Designing a minibinder against a bacterial globin

The surface this binder covers, on a bacterial globin domain-containing protein, is mostly helical: a patch of hydrophobic side chains bordered by charged and polar ones. The binder is an 80-residue miniprotein. Every structure and binding effect described here is computed, not measured.

Target sequence: MNQQHIALVQQTFALAAPDAALIAERFYDQLFTLDPTLRALFPAEMSEQGEKLMTMLAFAVHGLNRPEQLLAPLRRLGERHCHYGVQPHHYVTVGDALLGTLAQHFGPAFTVEVRDAWHAAYTLLATTMQETTVVRTA

Starting binder: MTLKKPMETPESFYDFAVRALLFLTERAERAGYPLTAARARELLRRLEAGEVSENEAFRELWEIMEDLYHDIFNGLPDNQ

The two are predicted to dock like this:
């Protein structure tokens, strides 16, 4: 992640934040459309899950300037997901749903540069979360 | 429209941590987790008193957030 990517993610997140509940709703709609079997990992009532998603995203986005501060929290989050049976391909599906939701929200303002910034941010988060579930082979 | 939006930097890391802890305190009280609310409130007091670094406070508030939503999703009693 470079400084330009960080600025774009933080700027667009600030613009999206007033619509957080709607964004979360659309995210889970896309997620379950992409993989309906994921529904079993989530509670029946999704309003609180959507709130957690947007709260966690806010924490991650505000931590991008200090990425070393994200390591321990994300590793712990990854450990919890591993216990619930989350697989590596699920992180790909989540990323696709997130980028698709942001593309829908911003329309033409979701330029290639903004998309690449969010993809880089998500890759950092997802990679860090998976480090705690894999013994390093290198 | 205009350049009224915060272009240079988002909220400072310290100011975000304070805002996040206030949110977590209120959210935990609303969800019926007064022990978790007390945990967040105490961390906020320590942060404002300079008794914990910004970096340590950020890690702890993230843990409080994760624990709170885990308890909410699973209907667990307030154990923290």
């Amino acid at each position: 992640m470079n400084q330009q990517h960080i600025a774009l993610v933080q700027q667009t997140f600030a613009l999206a934040a007033p619509d957080a509940a709607l964004i979360a709703e659309r995210f889970y709609d896309q997620l379950f459309t992409l993989d309906p079997t994921l529904r079993a990992l989530f509670p029946a009532e999704m309003s609180e899950q959507g709130e957690k998603l947007m709260t966690m995203l806010a924490f991650a986005v505000h931590g991008l300037n200090r990425p070393e501060q994200l390591l321990a929290p994300l590793r712990r989050l990854g450990e919890r997901h591993c216990h619930y049976g989350v697989q590596p391909h699920h992180y790909v599906t989540v990323g696709d749903a997130l980028l698709g939701t942001l593309a829908q929200h911003f329309g033409p303002a979701f330029t290639v540069e903004v998309r690449d910034a969010w993809h880089a941010a998500y890759t950092l988060l997802a990679t860090t979360m998976q480090e705690t579930t894999v013994v390093r082979t290198a | 429209m205009t350049l009224k939006k915060p272009m240079e930097t988002p909220e400072s890391f310290y100011d975000f941590a304070v805002r996040a802890l206030l949110f977590l305190t209120e959210r935990a009280e609303r969800a019926g987790y007064p022990l978790t609310a007390a945990r967040a409130r105490e961390l906020l007091r320590r942060l404002e008193a300079g008794e914990v670094s910004e970096n340590e406070a950020f890690r702890e508030l993230w843990e409080i957030m994760e624990d709170l939503y885990h308890d909410i999703f699973n209907g667990l009693p307030d154990n923290q």

Each design is compared with the baseline, the best design so far, beginning with the starting binder. Residues belong to the binder unless marked as the target's.

Design 1. What does R27Q do? Prediction: Computed binding goes down sharply. R27, on helix 2, forms salt bridges with target E48 and E51, while the glutamine version cannot be placed reliably on the target. This acidic pair probably needs a positive partner.

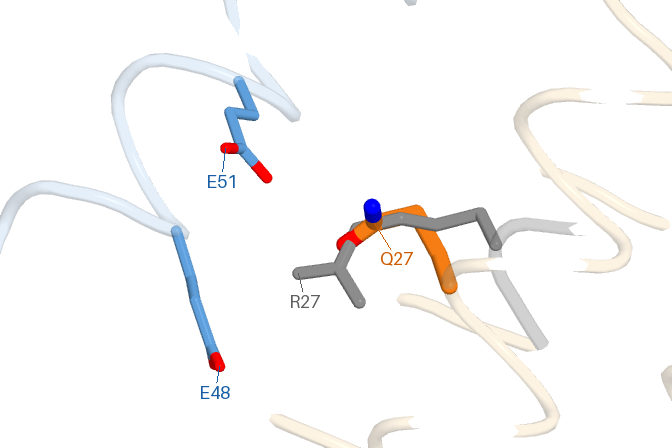
R27Q beside target E48 and E51, with the old side chain gray, the new one orange and target residues blue. Dashes in these pictures mark polar contacts in a single prediction; some don't hold up in repeat predictions, and the text doesn't count them.

Design 2. How does T9Q fare? Prediction: Predicted binding is essentially unchanged. Neither threonine nor glutamine makes a lasting target contact from this loop position, and T9 stays.

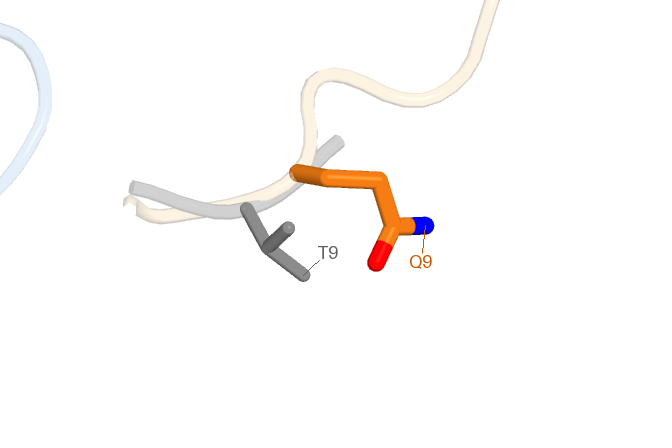
T9Q, with no target residue close enough to draw.

Design 3. What follows from F23I? Prediction: The swap is expected to reduce affinity greatly. F23, on helix 2, only grazes target E51 and T55. Isoleucine loses that touch, though N55 gains a hydrogen bond to target Q69. Such light contacts do not explain so large a drop.

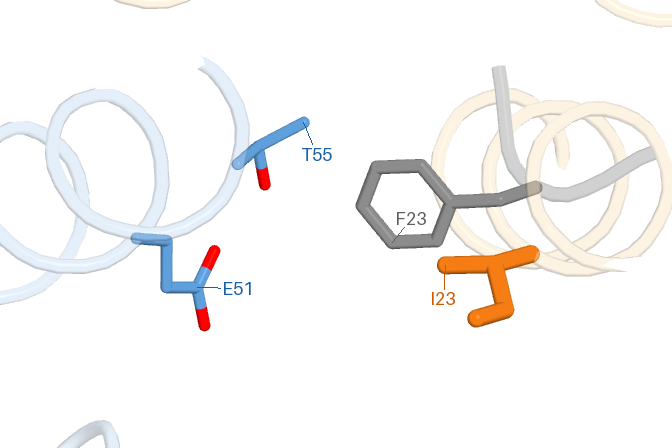
F23I with target E51 and T55.

Design 4. What about H70Y+N74T? Prediction: The predicted effect is negative. On helix 4, H70 hydrogen-bonds to target Y84, which N74 also brushes. Afterwards, Y70 only skims target R80 and T74 has no stable partner. The binder shifts, and R27 loses its salt bridge to target E48. Neither swap can be blamed alone.

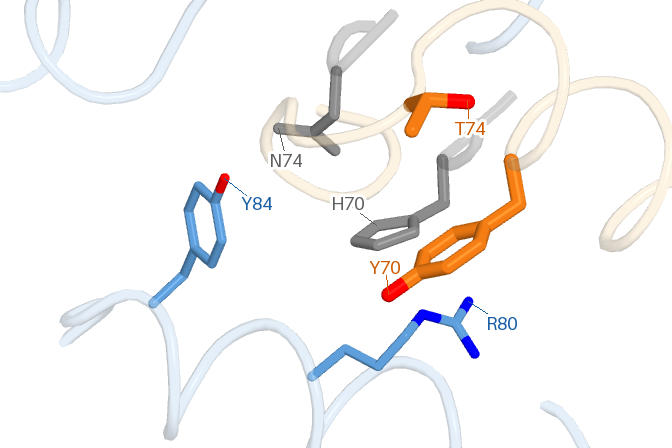
H70Y+N74T with target R80 and Y84.

Design 5. What happens with F73I? Prediction: Computed binding goes up, and this becomes the baseline. Both side chains sit against target E48, Q49 and K52 from helix 4, but M65 and Y69 now also pack against target T55. The smaller isoleucine may let the helix settle more snugly.

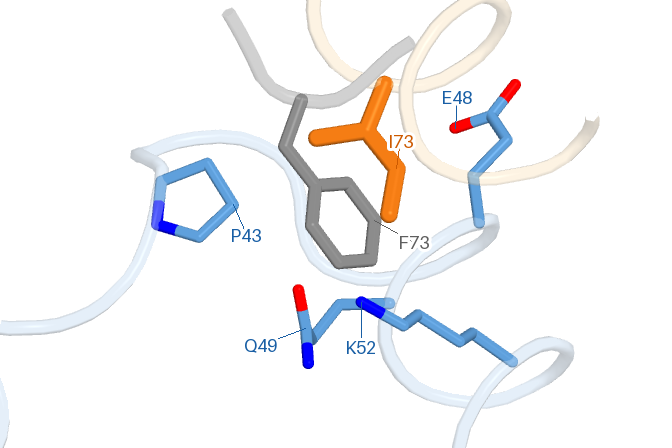
F73I with target P43, E48, Q49 and K52.

Design 6. What does T9Q do alongside I73? Prediction: Computed binding stays about level. Neither loop residue holds a contact with the target, and the swap is left behind.

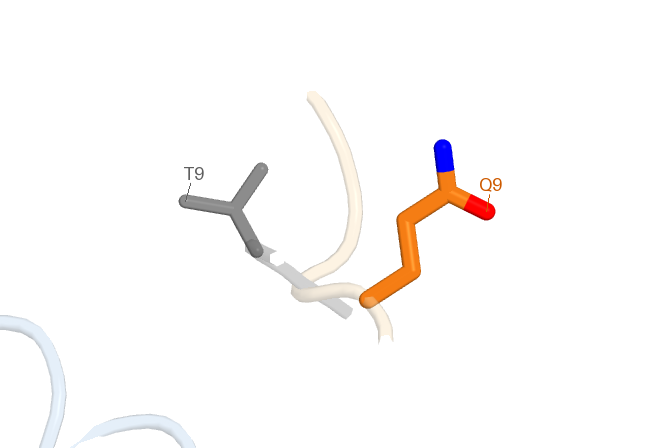
T9Q, with the old binder overlaid on the new pose and no target residue near enough to draw.

Design 7. How does F16M compare? Prediction: The predicted effect is roughly neutral. F16, on helix 2, rests against target F59 and H62, whereas methionine keeps only the latter contact. Another sizeable hydrophobic side chain seems adequate here, but the baseline retains F16.

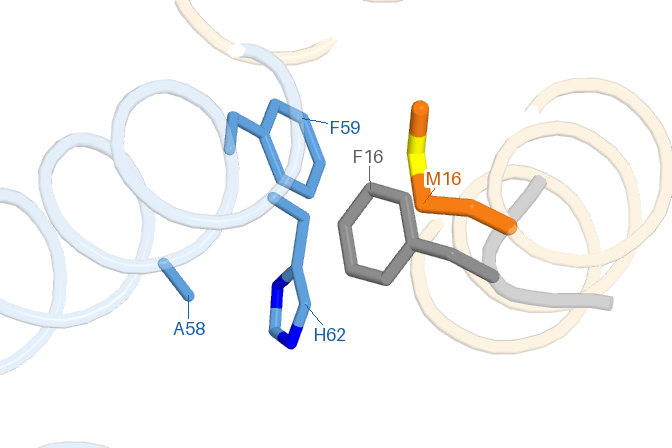
F16M with target A58, F59 and H62.

Design 8. What comes of F13V? Prediction: Predicted binding is reduced. F13, on helix 2, lies against target R66, while valine only grazes target R66 and Q69. A hydrogen bond to target Q69 passes from R59 to N55, and E11 meets target H62. An aromatic ring may suit the arginine's flat, charged end better than a short branched chain does.

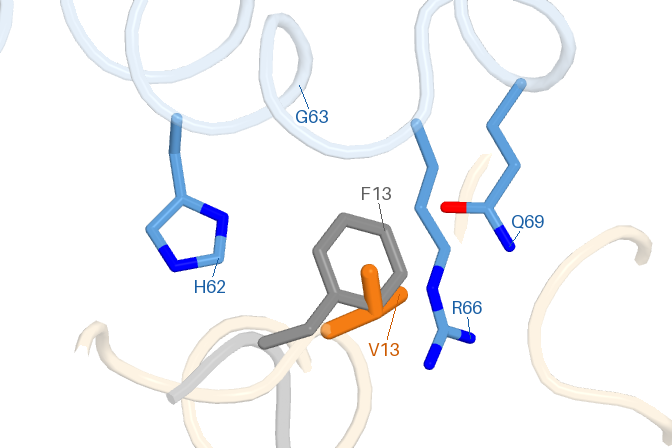
F13V with target H62, G63, R66 and Q69.

Design 9. What is the effect of I73K? Prediction: Computed binding goes down steeply. Isoleucine nestles against target E48, Q49 and K52, and lysine trades all of these for target P43. A positive charge may be unwelcome beside target K52, despite the nearby glutamate.

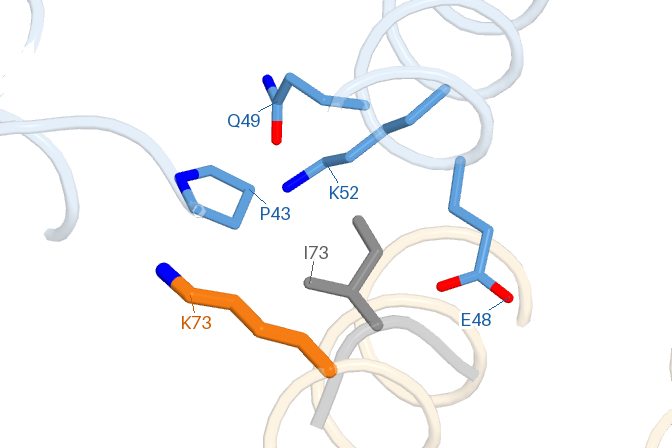
I73K with target P43, E48, Q49 and K52.

Design 10. How does L3F+P6L fare? Prediction: The pair is expected to enhance affinity, and both swaps join the baseline. On helix 1, L3 lightly touches target L15 and V114, and P6 rests on target Q11. Their replacements lie elsewhere: F3 against target A20, M54 and T55, and L6 against target A58 and F59. M7 gains target F13, A16 and A17, while M65 loses target T55. Helix 1 appears to cover more hydrophobic surface, though the swaps' separate contributions are unknown.

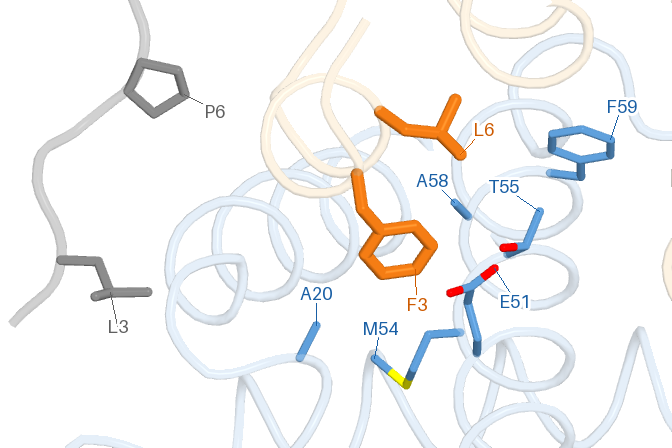
L3F+P6L with target A20, E51, M54, T55, A58 and F59, the old binder overlaid on the new pose.

Design 11. What happens with F23G+I73M? Prediction: Computed binding goes down. Glycine gives up the faint contact of F23 with target T55. Methionine keeps target E48 and Q49 but loses target P43 and K52. Helix 1 changes partners too, with L6 exchanging its packing for a backbone hydrogen bond to target H62. Glycine may loosen helix 2, but either swap could be responsible.

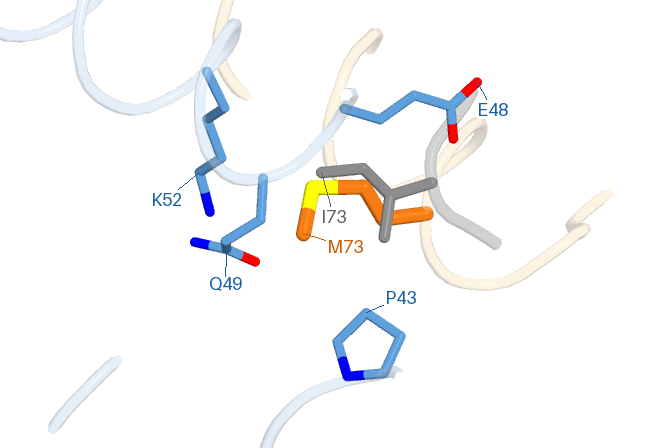
I73M with target P43, E48, Q49 and K52.

Design 12. What does T9Q do with F3 and L6 present? Prediction: Predicted binding is about the same. T9 now brushes target Q10, A14 and H62, and glutamine adds target Q11 just as lightly. These touches seem too faint to matter, and T9 remains.

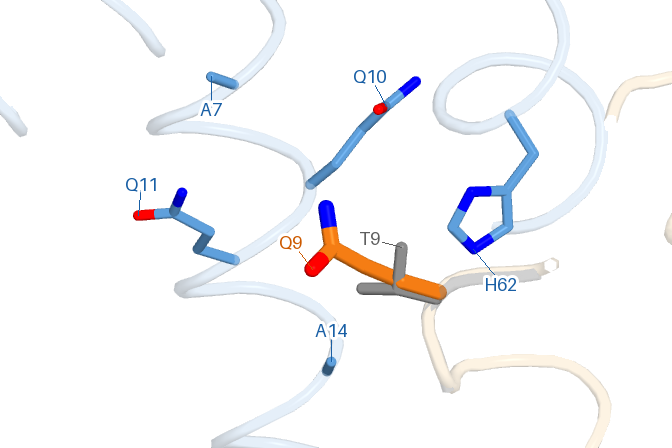
T9Q with target A7, Q10, Q11, A14 and H62.

Design 13. What about F13D? Prediction: This swap is expected to reduce affinity. Aspartate replaces the ring's packing against target R66 with a salt bridge, and hydrogen-bonds to target H62. Meanwhile, M7 loses target M54 and its backbone hydrogen bond to target H62, and L24 loses target F59. Taken with F13V, this suggests that the ring is worth more than a matching charge.

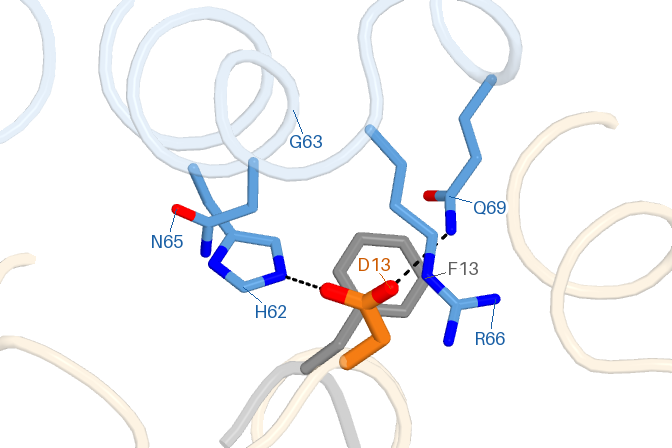
F13D with target H62, G63, N65, R66 and Q69.

Design 14. How does L24F compare? Prediction: Computed binding holds roughly steady. L24, on helix 2, contacts target F59, and phenylalanine also reaches target T55. M7 and F58 gain packing while F3 and L6 lose some, so the changes may cancel. The swap is not kept.

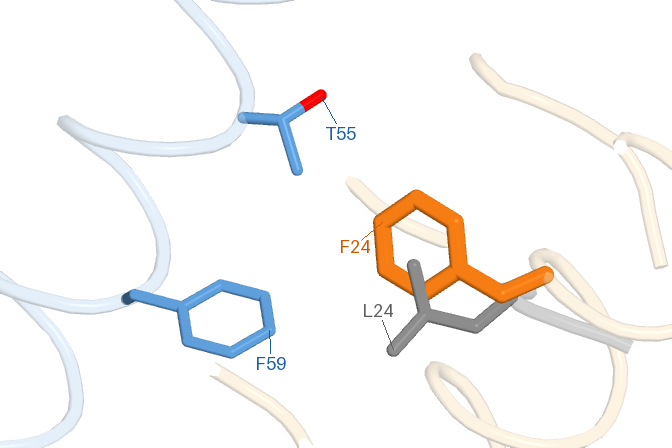
L24F with target T55 and F59.

Design 15. What follows from L24M? Prediction: Predicted binding is largely unchanged. Methionine gives up leucine's contact with target F59 and only skims target T55, while L6 also loses target F59. Position 24 seems to tolerate different hydrophobic residues, and leucine stays.

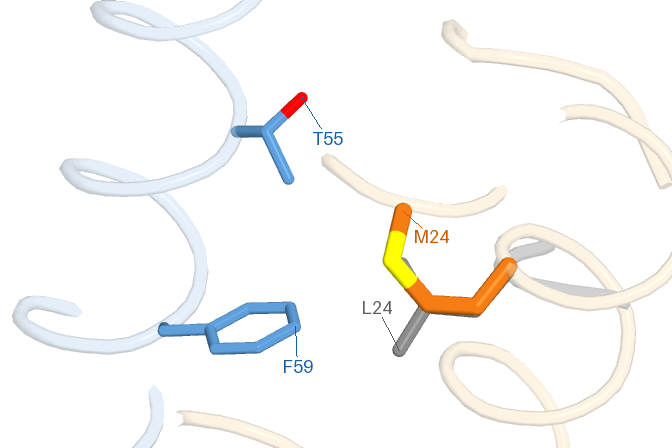
L24M with target T55 and F59.

Design 16. What does L61A do? Prediction: Predicted binding is improved, giving a new baseline. Like leucine, alanine meets target F59 from helix 4. F13 gains packing against target Q69, F16 against target A58 and F58 against target F59, although L6 and L24 lose target F59. Less bulk here may let the surrounding aromatic residues fit more closely.

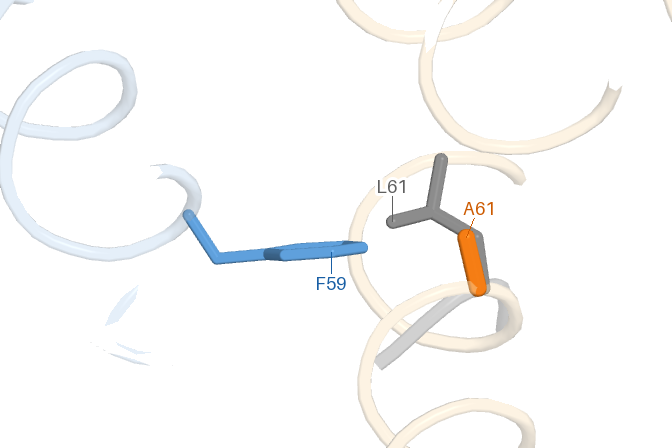
L61A with target F59.

The best overall is design 16, which carries L3F+P6L+L61A+F73I. Its predicted binding is greatly improved over the start, and its interface is modelled with confidence.

Final binder: MTFKKLMETPESFYDFAVRALLFLTERAERAGYPLTAARARELLRRLEAGEVSENEAFREAWEIMEDLYHDIINGLPDNQ

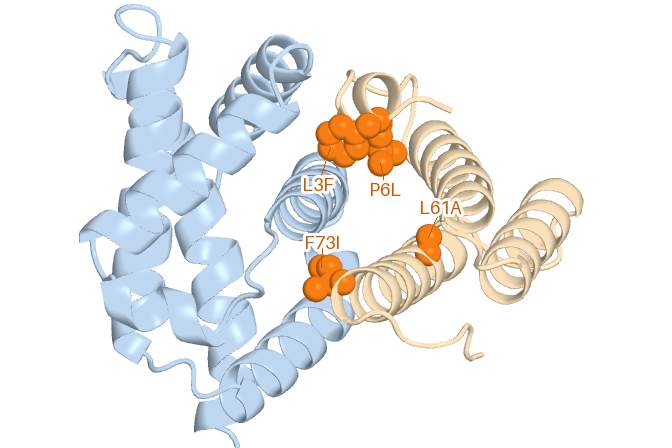
The final complex, with the target pale blue, the binder pale orange and side chains that differ from the start as orange spheres.

So what does this target want from a binder? The predictions favor hydrophobic cover around target F59, supplied by F16, A20, F58, A61, W62 and M65, with alanine preferred to leucine at position 61. They also favor F3 and L6 as a pair, which with M7 extend that cover over target A16, A17, A20, M54 and A58.

At the edges, they favor a positive R27 facing target E48 and E51, an aromatic F13 against target R66, and a branched, nonpolar I73 beside target K52. F23 appears worth keeping despite its sparse contacts. Positions 9, 16 and 24 tolerate the swaps tried.

The changes to avoid, by these predictions, are removing the charge at 27, replacing the rings at 13 or 23 with smaller side chains, placing lysine at 73, and the combinations H70Y+N74T and F23G+I73M.